# Designing a minibinder against proteinase inhibitor I36 SMPI

The target is proteinase inhibitor I36 SMPI from Actinosynnema, possibly a single domain of it.

Target sequence: MTTSKPIAALATALLALAAAPGAHAATAVADAPAQATCEFAGTLCLWDRTGFTGTRFTVSPFPPGTATCVDLVEHGWGERARSAVNTSTKTMALFLTDDCTGHPYPVDAGSSQSELNIAANSAWVQ

Starting binder: MKLVKDFEEFIELVKKELKKNKSAYFIVEDEDGNEIIIGYYISKNGIILIIAIDDDKNEKEAAKLKKELEKELKKALKELQ

Predicted complex (target, then binder):
């Protein structure tokens, strides 16, 4: 395990638009919510490349708010996710284990992480 | 996992598997031959929907399939009450 510098070169260009003209009207609600990169509500969205690219694997509790552990290895996604979006209003978590035991790696409500620092094998979704 | 070639077949198969109270996964092809993996599994704590697509090629179709799957899941949950 090498110490990979997270590197500030990851300028997150989350702002899709240059908001120079008319920024007031456009930006009042034009926050770039997590859902802008994953269109499903209440969902943990995982990609197998950094920056929300590659194959996207989404996990949606049903009904919304159902809390459970998802074994990513069972679905062919063991140690595969490299970026994540949580479009829900609740914090979710990734784990090195395949049964949601051990130290949680949180994916906060509404957050986007363009580079995950965990080789996850399970996810607690809610 | 079942290969499914159109929307109506997908819905019919979902209804069948839900009547059996079974988890089910499908590979659905769009018009261009791109695959959407979509399914659900039943756990002790609830139901989990899973969708996998490549490079956002099928986002619109995947969203449509997810909505239809959710409709069928809602119906099934109501009947269990």

All structures and binding effects described here are computed, with none measured experimentally.

## The patch around target F57 and H75

Q: What do binder mutations I50V and K66Q do in round 1?

A: Predicted affinity falls, so the starting design remains the baseline. I50, on the binder's fourth strand, reaches target F57 and H75, whereas the shorter valine reaches only F57. Q66, on the second helix, keeps target F40 and adds a hydrogen bond to target S60. Losing H75 is the likelier cost.

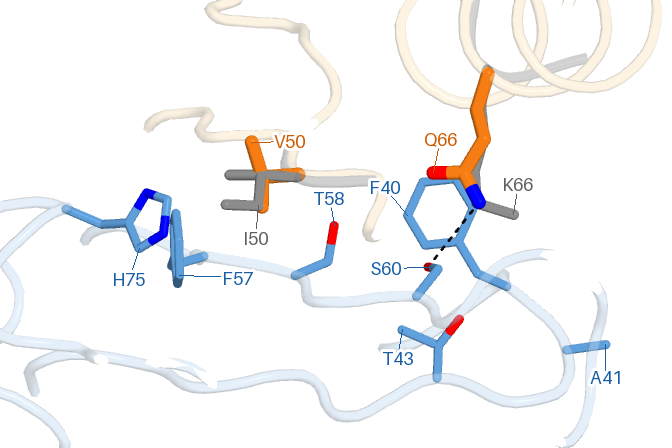
I50V and K66Q near target F40, F57, S60 and H75, with old side chains gray, new ones orange and target residues blue. Only one of the repeated predictions is pictured each time, with dashes for its possible hydrogen bonds; the description keeps to bonds found in a majority of the models.

Q: How does round 2 fare with Y25F, I50E, E70K and L73V?

A: The binder is far less likely to bind, by the model, which cannot place it reliably. In the baseline, Y25 and I50 rest against target H75, and E70 and L73 against target F62. Burying a charge at position 50 may be costly, though any of the four could contribute.

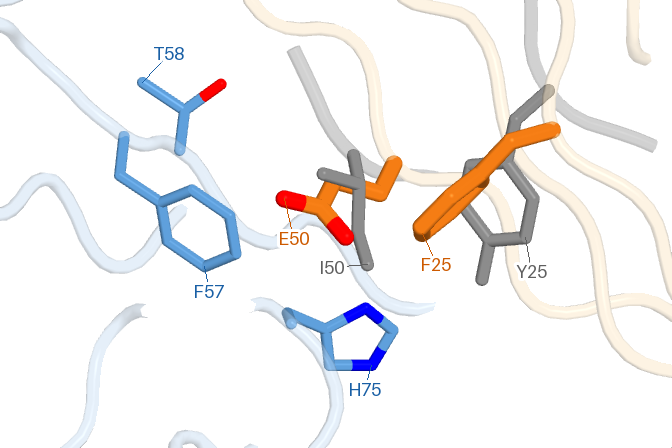
I50E and Y25F, laid onto the earlier pose, near target F57, T58 and H75.

Q: What about Y25Q, S43Q, I50H and A52F in round 3?

A: Predicted affinity falls sharply. Q43 gains a hydrogen bond to target T68, and F52 settles against target F57 and W77. However, positions 25 and 50 both let go of target H75, again suggesting that this ring needs covering.

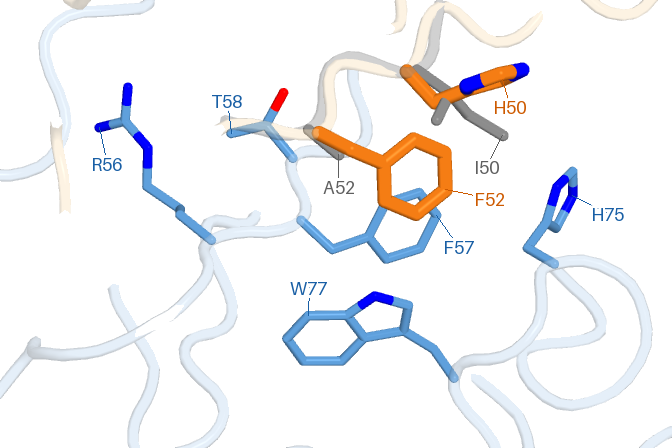
I50H and A52F near target F57, H75 and W77.

## The fourth strand and its flanking loops

Q: Round 4 brings L49V, D54W, D56E and E59Q. What follows?

A: Predicted affinity drops steeply, and the binder moves. W54 and E56 find target P104 and H103, while the salt bridge from position 59 to target R56 disappears. Positions 47 and 49 lose their backbone bonds to target F62 and S60, so the new contacts probably cannot replace this strand pairing.

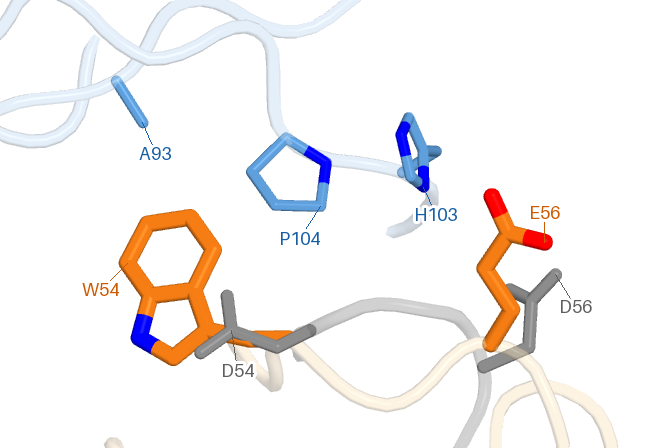
D54W and D56E near target H103 and P104, with the old binder laid onto the new pose.

Q: What happens with N45D and A52Q in round 5?

A: Predicted affinity rises, and both mutations enter the baseline. In the loop, D45 trades a hydrogen bond to the backbone of target A67 for contact with target T68. A52 only grazes the target, but the longer Q52 lies against target T55 and hydrogen-bonds to target W77. That reach may help, as may new contacts from binder E59 and A62 to target F40.

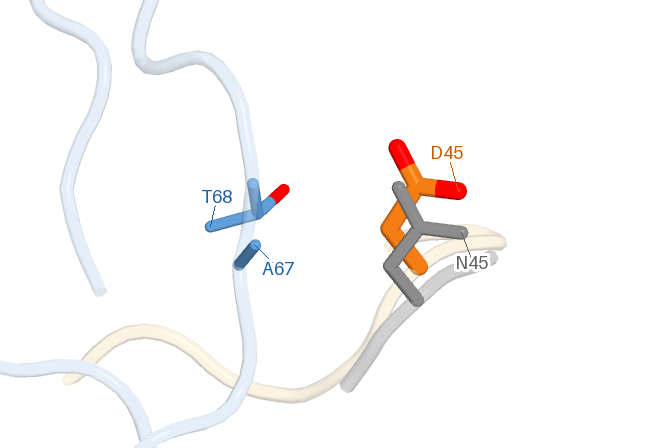
N45D near target A67 and T68.

Q: Where do L18I, Y41W, D56E and A63L lead in round 6?

A: The binder is more likely to bind, by the model, and all four carry forward. E56 keeps a salt bridge to target R56 and adds a hydrogen bond to target W47. L63 extends its contact from target F40 to E39, W41 retains target H75, and position 18 stays off the interface. Larger side chains plausibly fill the edges better.

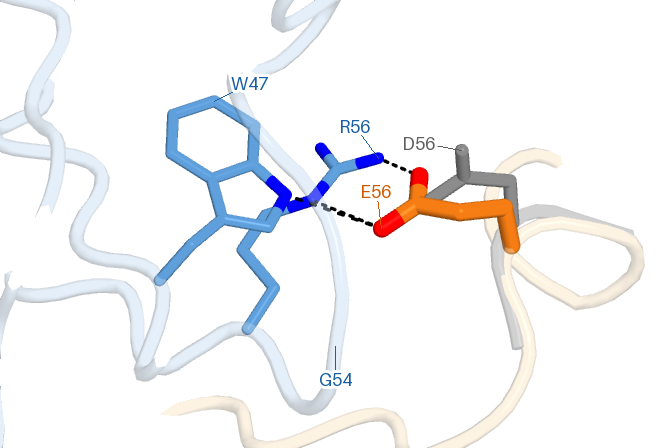
D56E near target W47, G54 and R56.

Q: And Y25F, L49Q, K66Y and K74E in round 7?

A: Predicted affinity rises, making this the baseline. The pose shifts: the fourth strand slips by one residue, so binder positions 48, 50, 52 and 54 now pair with target F62, S60, T58 and R56. Neighbouring side chains on a strand point opposite ways, so their roles change too.

Q49 leaves target F62 and hydrogen-bonds to target T68 and the C69 backbone, partners that leucine's side chain cannot bond with. F25 meets target H75 more closely, Y66 lies against target F40 and S60, and binder E74 keeps target F62. No single mutation can claim the gain.

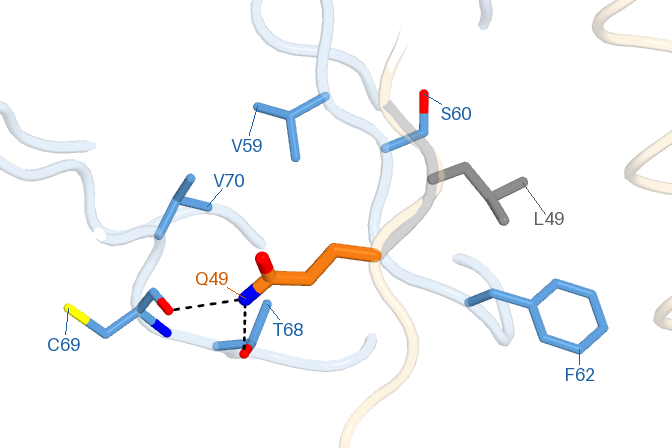
L49Q near target S60, F62, T68, C69 and V70.

Q: What comes of Q52A, I53V, D54M and E56Q in round 8?

A: Predicted affinity holds level, and the baseline stays. A52 and M54 preserve the backbone pairing, and V53 still meets target F57. Position 54 loses its salt bridge to target R56, which therefore seems dispensable.

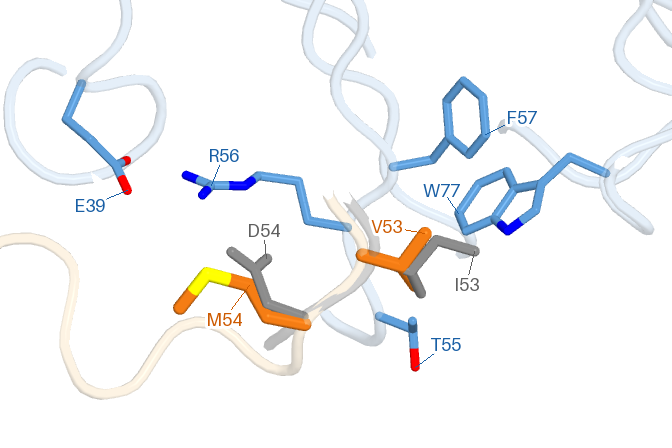
I53V and D54M near target R56, F57 and W77.

Q: How does the strand take I50A, I51T, Q52I and E56D in round 9?

A: The model makes binding far less likely. I51 spans target F57, V59 and H75, but the smaller, polar threonine keeps only F57 of these and bonds to the target T58 backbone. A50 still touches target F62 with less bulk, I52 adds target F40, and D56 remains marginal. Thinner hydrophobic packing is a plausible cause.

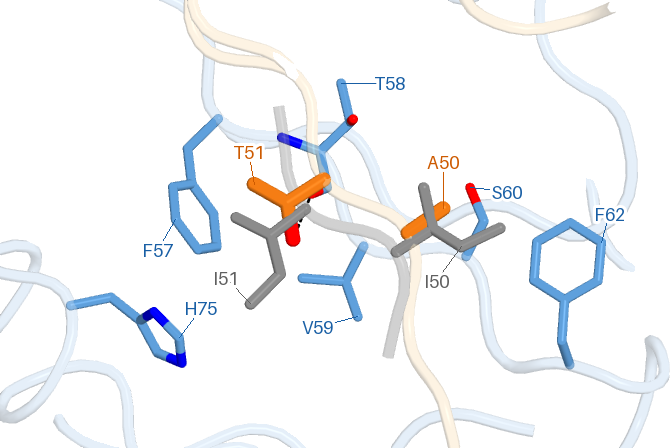
I50A and I51T near target F57, V59, F62 and H75.

## The rims around target F62 and T68

Q: What do Q52F and L73K do in round 10?

A: Predicted affinity falls a long way, and the pose shifts. F52 retains the pairing with target T58, and K73 still touches target F62, but binder F25 and L63 lose target H75 and F40. The bulky ring may disturb the fit, or lysine's charge may suit F62 poorly.

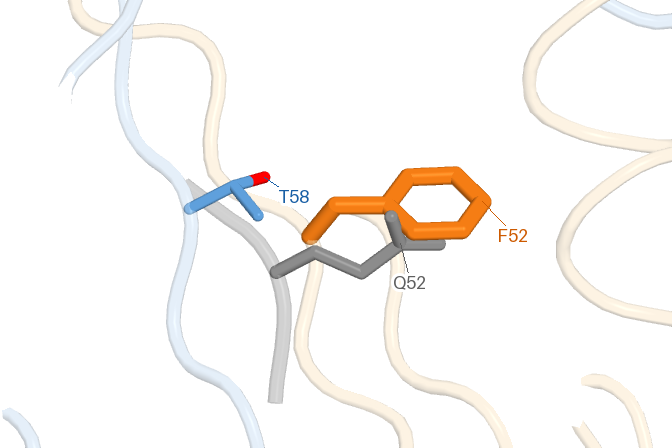
Q52F near target T58, with the old binder laid onto the new pose.

Q: Round 11 tries I47S and E74Y. What is the result?

A: Predicted affinity is essentially unchanged, so neither is kept. S47 exchanges isoleucine's contacts with target T66 and T68 for a hydrogen bond to T68, which binder Q49 gives up. Y74 meets target F62 as the glutamate does. Both positions appear tolerant.

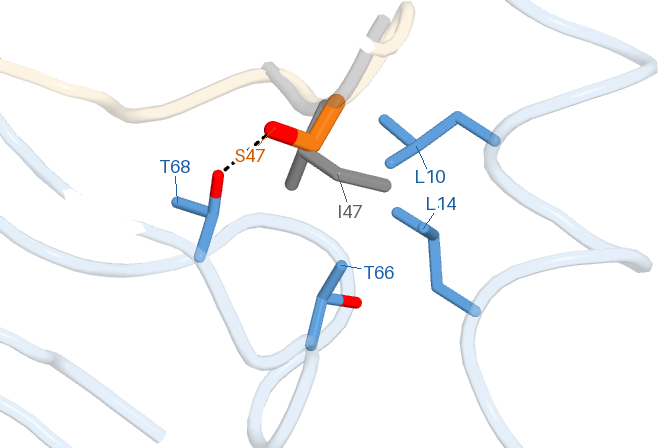
I47S near target T66 and T68, with the old binder laid onto the new pose.

Q: What about S43E, I47L, Q49K and Y66Q in round 12?

A: Binding becomes much less likely, by the model, and no dependable pose emerges. Baseline positions 43, 47 and 49 surround target T68, while Y66 covers target F40. Adding charges beside T68 and removing that ring could each hurt, but without a pose this stays conjecture.

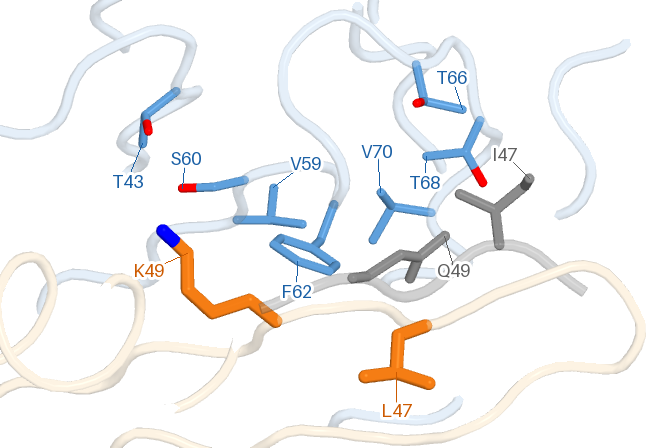
Q49K and I47L, laid onto the earlier pose, near target T66, T68 and V70.

## The edge by target R56 and F40

Q: How do E17T, V28I, W41Y and D54F fare in round 13?

A: Predicted affinity stays about level, leaving the baseline in place. Positions 17 and 28 lie off the interface. Y41 reproduces tryptophan's contacts with target E74 and H75. F54 gives up the salt bridge but lies against target F40, R56 and T58, perhaps an even trade.

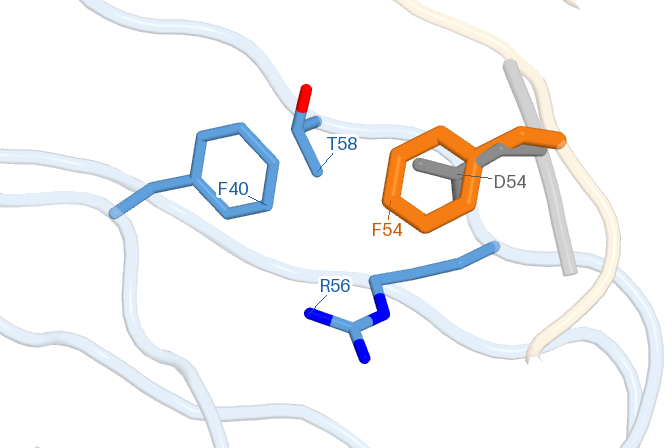
D54F near target F40, R56 and T58.

Q: What follows from E12K, I48F, D54T and E59D in round 14?

A: Predicted affinity falls. T54 hydrogen-bonds to target R56, and D59 takes over the salt bridge. F48 keeps target F62, and K12 is off the interface. Binder Q49, however, loses target T68, C69 and V70, which may explain the decline.

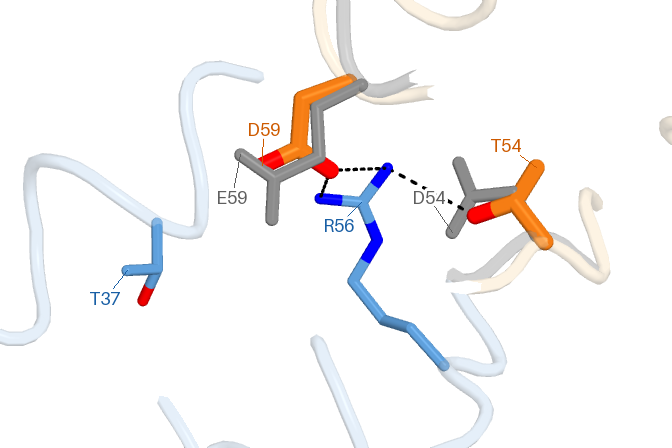
D54T and E59D near target T37 and R56.

Q: What do D45A and D54E bring in round 15?

A: Predicted affinity falls heavily. E54 keeps the salt bridge and backbone pairing with target R56, while position 45 loses only a glancing contact. Binder F25 loses target H75, and W41 and Q49 lose hydrogen bonds, but round 11 tolerates those same losses. The contacts do not explain this drop.

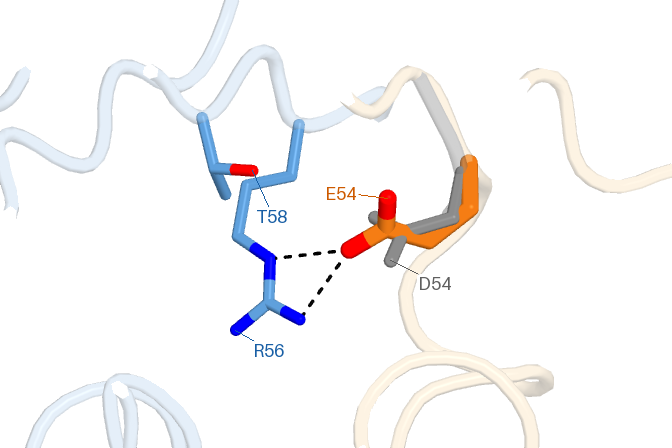
D54E near target R56 and T58, with the old binder laid onto the new pose.

Q: And F25M, D45K, D55S and L63A in round 16?

A: The binder is about as likely to bind, by the model, and the baseline stands. M25 leaves target H75, and A63 only brushes target E39 and F40. Loop residues K45 and S55 make little or no contact. These positions appear secondary in this pose.

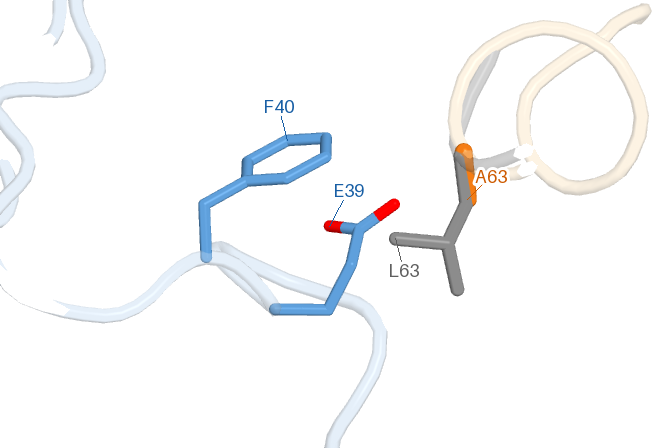
L63A near target E39 and F40, with the old binder laid onto the new pose.

## The whole interface

The best design is the round 7 baseline, which also carries the mutations from rounds 5 and 6. Its interface is confidently modelled, and its predicted affinity is far above the starting design's.

Final binder: MKLVKDFEEFIELVKKEIKKNKSAFFIVEDEDGNEIIIGYWISKDGIIQIIQIDDEKNEKEALKLYKELEKELEKALKELQ

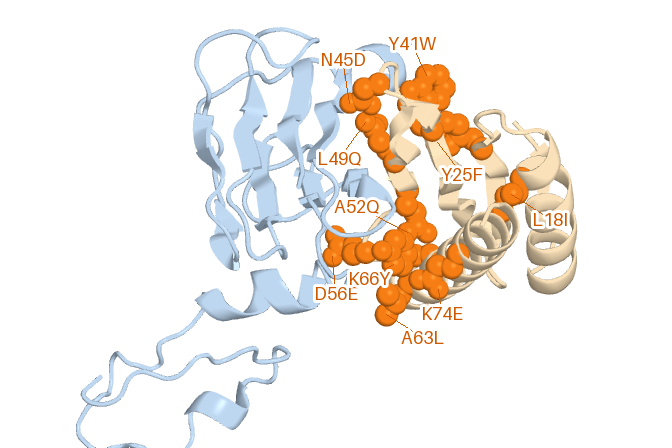
The final complex, with the target pale blue, the binder pale orange and side chains that differ from the start as orange spheres.

The predictions favor a binder strand whose positions 48, 50, 52 and 54 pair with the backbone of target F62, S60, T58 and R56. They favor hydrophobic side chains along it: I48 and I50 against target F62, I51 across target F57, V59 and H75, and isoleucine or valine at 53. A neutral hydrogen-bonding residue at 49 suits target T68 and C69, and an aromatic at 41 suits target E74 and H75. From the helix, Y66 covers target F40, while L73 and L77 help enclose target F62.

Binder positions 25, 47, 63 and 74 appear flexible, and the salt bridge to target R56 appears optional. Most mutations come in groups, so the warnings are tentative: the predictions disfavor shrinking I50 and I51, adding charge at 49 or 73, placing phenylalanine at 52, and trading strand pairing for peripheral contacts.